Side-chain replacements in a nanobody designed against arsenate reductase

Target, arsenate reductase from Saprolegniaceae: MPATLYQNPLCNKCCTAKAMLLKYNEERPDESKLDYQVFEYLHVSWTREMLEDILAKIVPGEKSPSPLVMMRKIESEFTDLGLDKLDPVADRLRLLDAMIAHPILIERPIFIVDDKAVVARPADRIFELLS

Starting nanobody, numbered sequentially along the chain: QVQLVESGGGSVQAGGSLRLSCAASGYRLVYYSTGWFRQAPGKEREGVAALNGLFGGPYYADSVKGRFTVSLDNAKNTVYLQMNSLKPEDTALYYCAARSADDDVGVRPGEYRYWGQGTQVTVSA

The predicted pose of the binder on its target:
């Protein structure tokens, strides 16, 4: 499966992560180049299944990783919707549903390779997933 | 481990030149912004020059513009600071530092994650 980058082209960290991936491939022979897709995360129709899959890849081996590890807590929607007052265990599904309803609450960029994922802040965290 | 090692410091008379090197191991500087900082006794650490490995630059503080040049040798994984027309006020401990090459080209020390141990530059009148 190709690697995946969820990004916003207006985000500095996302622009940097894309430039890093381009340079990474430029320095490799064609047969070893990374095959990856880029998606604008604000335009994705998110589902609980998609979010759970990403969470399992961010925190491998954990049964129910906190949705907070992939959430953008500096957005006004986080506080305005009362998400800062939720219990991430008891209110897990409410946090997932908030991201589905308001994709701006998802932190970017997210980089996924096989069974691993990172929130690439700073952007060089993408190299944790590359050899 | 990720390491930055400065070299090339020393003593020189005013008007002279020195070339500082910052060699990196454990990562590739082309994916990072590399900054040169200096700290004189009793003063705060200040940004001198910076180069973004992906997006270029360079940035120079007004006090060194026209005299100092920062460059990256990707093959050697080394950033250089060429210092010409040195003045006694350039005397300081010089550090190289690196951060992810995000397109923010700041030279604020708190934005840099990796630091070298420094190399002394002394410029006598």
């Amino acid at each position: 499966m190709p690697a995946t980058l969820y990004q916003n082209p207006l985000c500095n960290k996302c622009c940097t992560a894309k430039a890093m991936l381009l340079k990474y491939n430029e320095e490799r022979p064609d047969e070893s180049k990374l095959d990856y897709q880029v998606f604008e995360y604000l335009h994705v129709s998110w589902t609980r299944e998609m979010l759970e899959d990403i969470l399992a890849k961010i925190v491998p081996g954990e049964k129910s990783p906190s949705p907070l590890v992939m959430m953008r807590k500096i957005e006004s929607e986080f506080t305005d919707l009362g998400l800062d007052k939720l219990d991430p265990v008891a209110d897990r599904l409410r946090l997932l549903d908030a991201m589905i309803a308001h994709p701006i609450l998802i932190e970017r960029p997210i980089f996924i390779v096989d069974d691993k994922a990172v929130v690439a802040r700073p952007a060089d965290r993408i190299f944790e997933l590359l050899s | 481990q990720v390491q930055l090692v400065e070299s090339g410091g020393g003593s020189v008379q005013a008007g002279g030149s020195l070339r500082l090197s910052c060699a990196a191991s454990g990562y590739r500087l082309v994916y990072y912004s590399t900054g040169w900082f200096r700290q004189a006794p009793g003063k705060e650490r200040e940004g001198v020059a910076a180069l973004n490995g992906l997006f270029g630059g360079p940035y120079y503080a007004d006090s060194v513009k026209g005299r100092f040049t920062v460059s990256l040798d990707n093959a050697k994984n080394t950033v250089y600071l060429q210092m010409n027309s040195l003045k006694p006020e350039d005397t300081a401990l010089y550090y190289c530092a690196a951060r992810s090459a995000d397109d923010d080209v700041g030279v604020r020390p708190g934005e840099y994650r990796y630091w070298g141990q420094g190399t002394q530059v002394t410029v006598s009148a």

All structures and binding effects described here are computed, and none of these nanobodies has been made or assayed.

1. The nanobody's CDR3 receives three replacements: Asp102 to Leu, Asp103 to Ser and Arg113 to Glu. The result is a large predicted loss. In the parent sequence (the best design so far), Asp102 forms a salt bridge with target Lys13, Asp103 has no stable partner, and Arg113 grazes target Asp124. The variant has no reliable binding pose. Leucine cannot keep the salt bridge and glutamate may repel Asp124, but these effects are not separated.

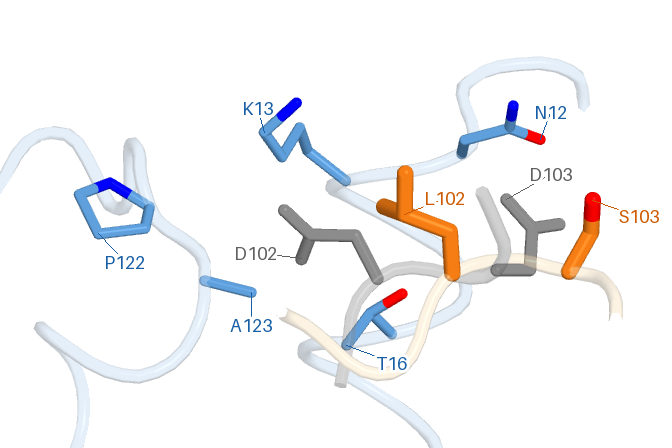
Asp102 to Leu and Asp103 to Ser near target Lys13, Thr16 and Pro122, with old side chains gray, new ones orange and target residues blue. Each close-up shows one of several predicted models, with close polar atoms joined by dashes; only those that persist from model to model count as bonds in the text.

2. Ser100 to Ala, Arg113 to Leu and Tyr114 to Phe, all in CDR3, together come out far behind in the prediction. Ser100 originally rests against target Pro122 and Asp124 and hydrogen bonds to the Asp124 backbone, while the other two residues only brush Asp124. The variant cannot be placed on the target with confidence. Loss of the serine hydroxyl is a plausible cause, although every replacement here removes a polar group.

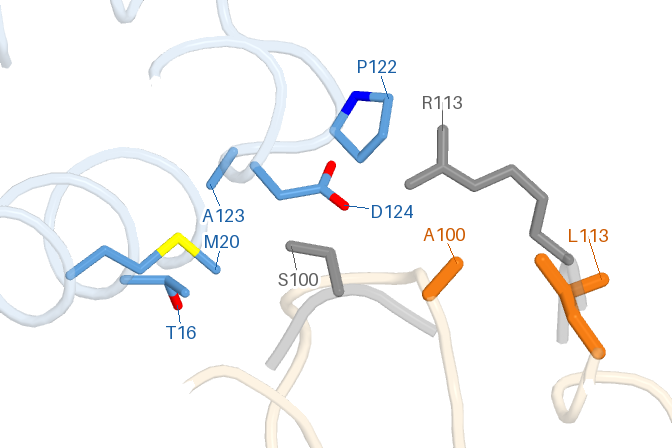
Ser100 to Ala and Arg113 to Leu, with target Pro122, Ala123 and Asp124.

3. Combining Tyr32 to Leu in CDR1 with Phe55 to Pro in CDR2 is predicted to be strongly deleterious. In the parent sequence, Tyr32 hydrogen bonds to target Asp124, and Phe55 covers Thr16 and Ala19 on a target helix. Leucine lacks a side-chain donor, and proline offers less surface while constraining the loop. Either could explain why no convincing complex emerges.

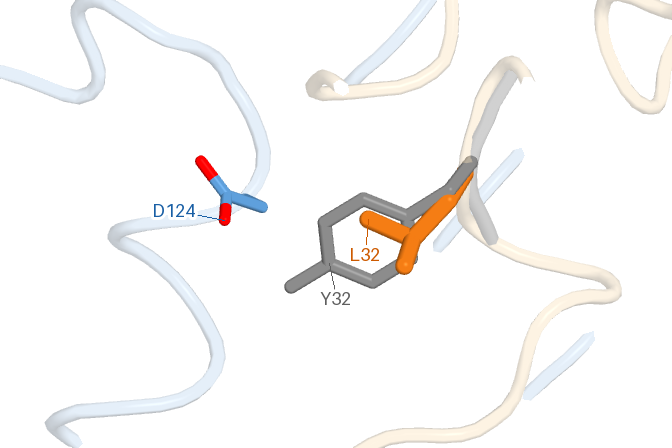
Tyr32 to Leu beside target Asp124, with the variant superimposed on the parent's pose.

4. This variant carries Leu54 to Val in CDR2 and Arg113 to Asn in CDR3. It falls far behind in the prediction, and its position on the target is unresolved. Nanobody Leu54 lies against target Met20 and Lys23, which the shorter valine may not reach. Removing a positive charge near target Asp124 could also contribute, although the Arg113 contact is marginal.

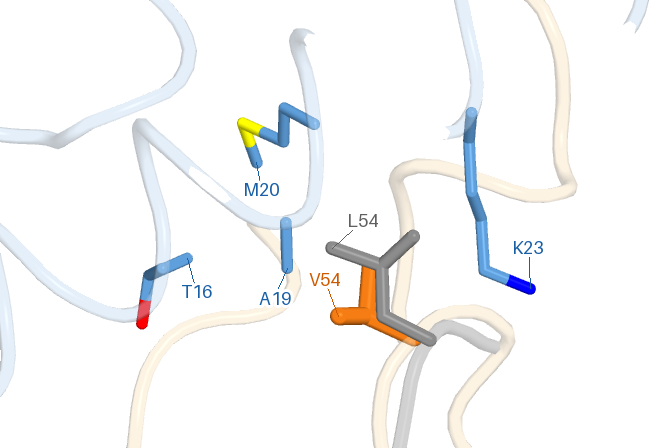
Leu54 to Val facing target Ala19, Met20 and Lys23.

5. Tyr32 to Ser, Leu54 to Glu and Ala101 to Asn, one in each CDR, give a large predicted loss. Serine is probably too short to reproduce the tyrosine's hydrogen bond to target Asp124, and glutamate puts a charge where leucine meets the nonpolar target Met20. Ala101 bonds to target Thr16 through its backbone, which asparagine could in principle also do. With no dependable pose, the individual contributions remain unknown.

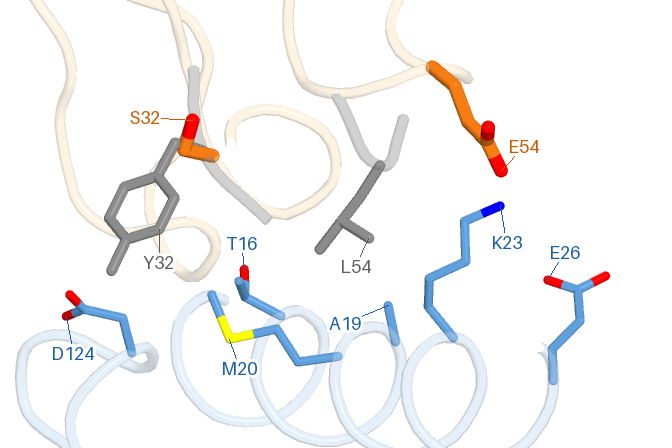
Leu54 to Glu and Tyr32 to Ser overlaid on the parent's pose, with target Met20, Lys23 and Asp124.

6. Tyr31 to Trp in CDR1 accompanies Phe55 to Ser and Asp103 to Asn. The combination is predicted to be highly deleterious and yields no well-defined complex. Tyr31 normally sits among target Met20, Lys23 and Phe127, where tryptophan may be too bulky. Equally, serine gives up the ring that covers target Thr16 and Ala19. Asp103 has no persistent contact to lose.

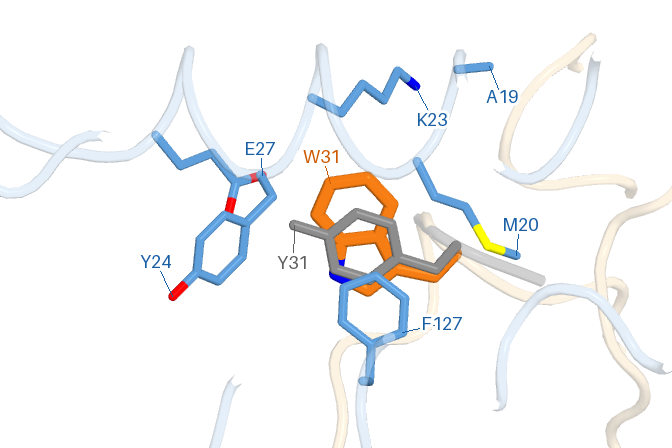
Tyr31 to Trp among target Met20, Lys23, Tyr24 and Phe127.

7. Asp102 to Thr, made alone, produces a large predicted loss. The aspartate both leans on target Lys13 and pairs with its positive charge, whereas the threonine variant finds no clear binding mode. Threonine is polar but neutral and branched, which suggests that polarity is insufficient here and that the charge or shape of aspartate matters.

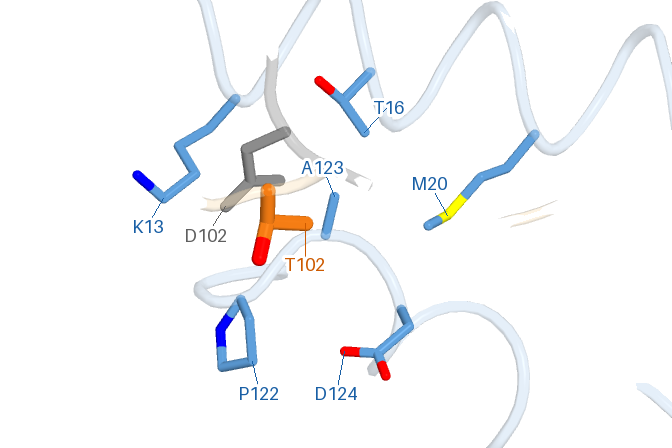
Asp102 to Thr near target Lys13, Pro122 and Ala123.

8. Ser33 to Thr in CDR1 is combined with Pro109 to Leu and Gly110 to Glu in CDR3. The variant comes out ahead in the prediction and becomes the parent sequence. None of these positions touches the target steadily before or after, so direct contacts do not explain the gain. Exchanging proline and glycine changes backbone flexibility, making an effect on CDR3 shape conceivable.

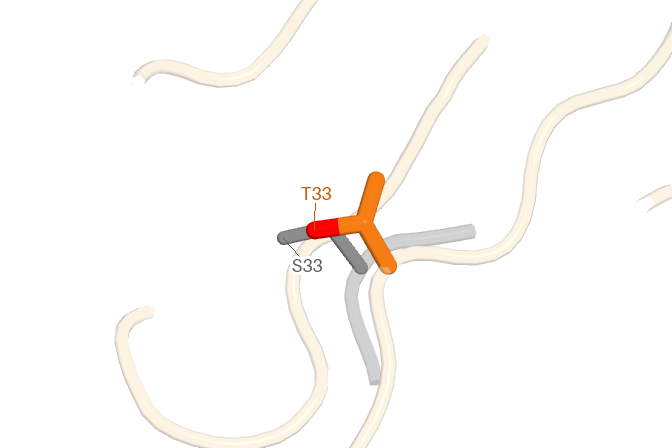
Ser33 to Thr, with no target residue close enough to be drawn.

9. Arg28 to Pro and Tyr32 to Asp in CDR1, together with Tyr114 to Glu, are predicted to be severely deleterious. Proline removes the salt bridge from nanobody Arg28 to target Glu27. The other replacements put carboxylates near target Asp124, which Tyr32 hydrogen bonds to and Tyr114 skims. Lost attraction and added repulsion may both account for the lack of a credible pose.

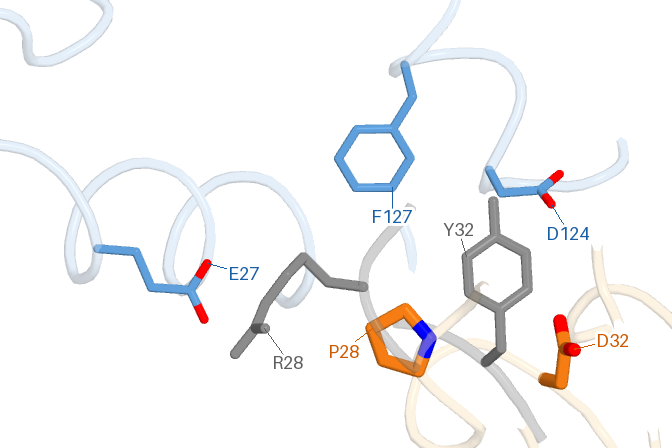
Tyr32 to Asp and Arg28 to Pro, with target Glu27, Asp124 and Phe127.

10. Leu54 to Met, Ser100 to Pro and Asp102 to Glu leave the variant far behind in the prediction, with its placement uncertain. In the parent sequence, Leu54 touches target Met20, Ser100 bonds to the target Asp124 backbone, and Asp102 engages both target Lys13 and the target Ala123 backbone. Proline cannot donate a hydrogen bond. Methionine stays nonpolar and glutamate stays acidic, but their extra length may fit poorly.

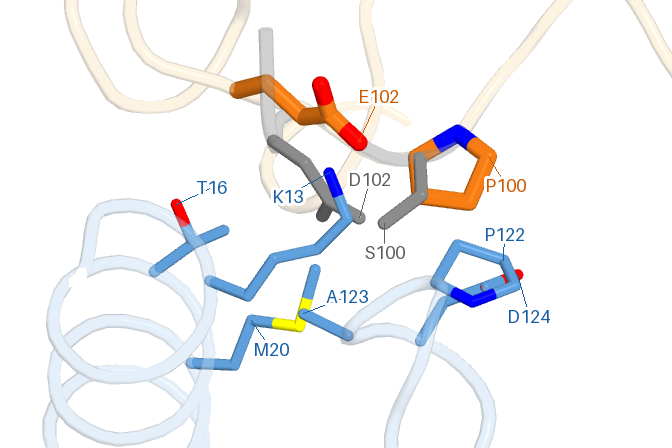
Asp102 to Glu and Ser100 to Pro superimposed on the parent's pose, near target Lys13, Pro122, Ala123 and Asp124.

11. Gly57 to Lys in CDR2 is predicted to be beneficial and is carried forward. Neither residue makes a lasting target contact, but nearby nanobody Leu54 gains packing against target Ala19. The lysine may therefore act indirectly, perhaps by restricting the loop so that the leucine settles more fully on the helix.

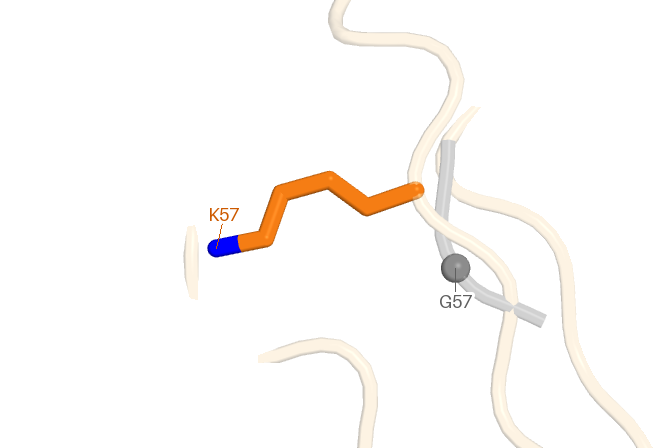
Gly57 to Lys, with no target residue within drawing distance.

12. Tyr31 to Lys brings a large predicted loss. In the parent sequence, the tyrosine lies against target Met20, Lys23 and Phe127 and hydrogen bonds to the backbone of target Tyr24. No trustworthy complex is obtained with lysine. A flexible cation is probably a poor substitute for a flat ring on this largely nonpolar patch, particularly beside the positive Lys23.

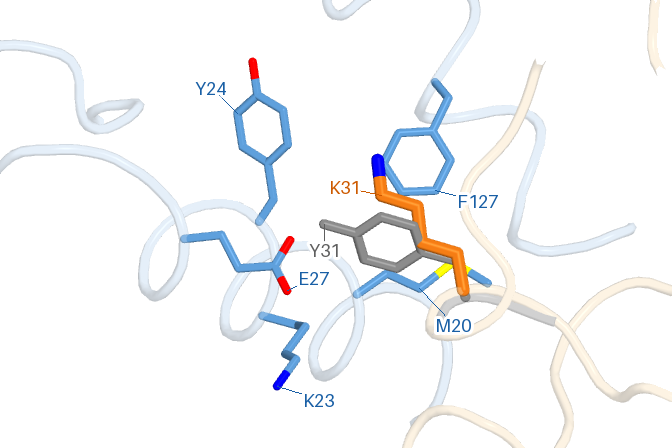
Tyr31 to Lys overlaid on the parent's pose, with target Met20, Lys23, Tyr24 and Phe127.

13. At the same position, Tyr31 to His is predicted to be about neutral, and the parent sequence keeps tyrosine. Histidine preserves the packing with target Met20, Lys23 and Phe127 but lacks the hydrogen bond to target Tyr24. Taken with the lysine variant, this suggests that a suitably sized aromatic ring matters more than the hydroxyl.

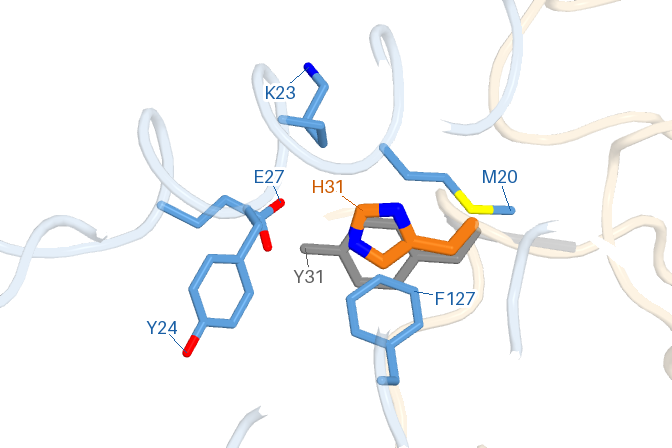
Tyr31 to His among target Met20, Lys23, Tyr24 and Phe127.

14. With Asp102 to Phe, the nanobody comes out far behind in the prediction. The phenyl side chain can reproduce neither the salt bridge to target Lys13 nor the hydrogen bond to the target Ala123 backbone, and no reliable pose remains. As with threonine, the result is consistent with a site that prefers a compact acid.

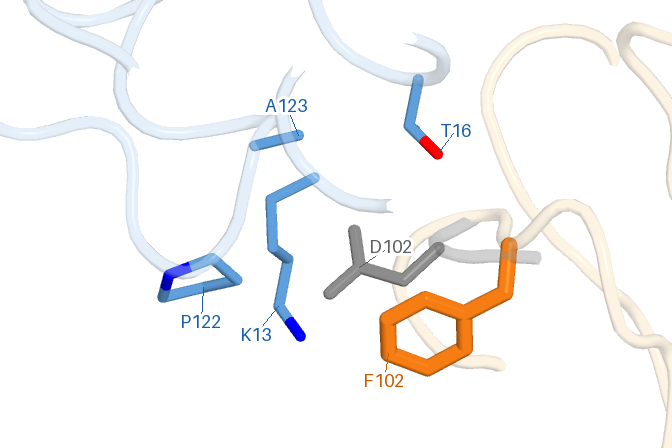
Asp102 to Phe near target Lys13, Thr16, Pro122 and Ala123.

15. Tyr32 to Arg in CDR1 and Pro58 to Thr in CDR2 give a predicted gain, and both are retained. Arginine still lies against target Asp124 and replaces the tyrosine's hydrogen bond with a salt bridge, while nanobody Tyr27 gains a hydrogen bond to the same aspartate. Position 58 has no regular target contact in either form. Better charge pairing is a plausible explanation, although Thr58 may contribute through the loop's shape.

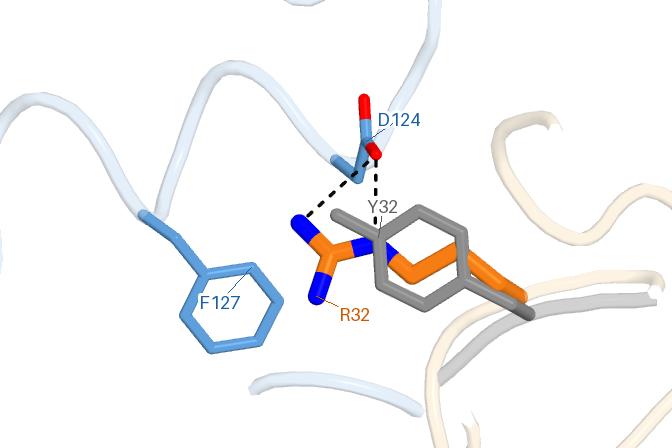
Tyr32 to Arg beside target Asp124 and Phe127.

The best design overall carries Tyr32 to Arg, Ser33 to Thr, Gly57 to Lys, Pro58 to Thr, Pro109 to Leu and Gly110 to Glu. It comes out far ahead of the starting nanobody in the prediction, with a confidently modelled interface.

Final sequence: QVQLVESGGGSVQAGGSLRLSCAASGYRLVYRTTGWFRQAPGKEREGVAALNGLFGKTYYADSVKGRFTVSLDNAKNTVYLQMNSLKPEDTALYYCAARSADDDVGVRLEEYRYWGQGTQVTVSA

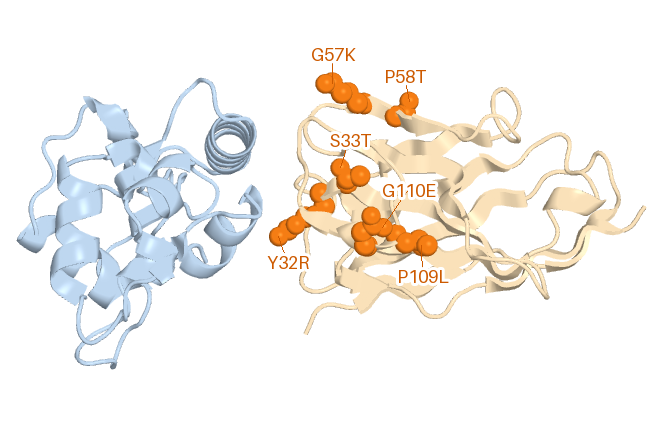
The final complex, with the target pale blue, the nanobody pale orange and side chains that differ from the start as orange spheres.

For this target, the predictions favor nonpolar packing flanked by complementary charges. Nanobody position 31 suits a ring, tyrosine or histidine, against target Met20, Lys23 and Phe127, while nanobody Leu54 and Phe55 together cover target Ala19, Met20 and Lys23. The target's acids suit cations and hydrogen-bond donors: Glu27 pairs with nanobody Arg28 and framework Asn74, and Asp124 with nanobody Arg32 and Tyr27. In CDR3, the predictions favor keeping the small, polar Ser100 by target Pro122 and Asp124, and Asp102 by target Lys13, although the final model shows the latter pair touching without a salt bridge.

The clearest things to avoid, each predicted to be deleterious alone, are lysine at nanobody position 31 and threonine or phenylalanine at 102. Acids near target Asp124, proline at contact positions, and smaller or charged residues in place of nanobody Leu54 and Phe55 also look unfavorable, but that evidence comes only from combined replacements. Loop positions without direct contacts, such as 57, are worth varying, since every predicted gain includes a replacement of that kind.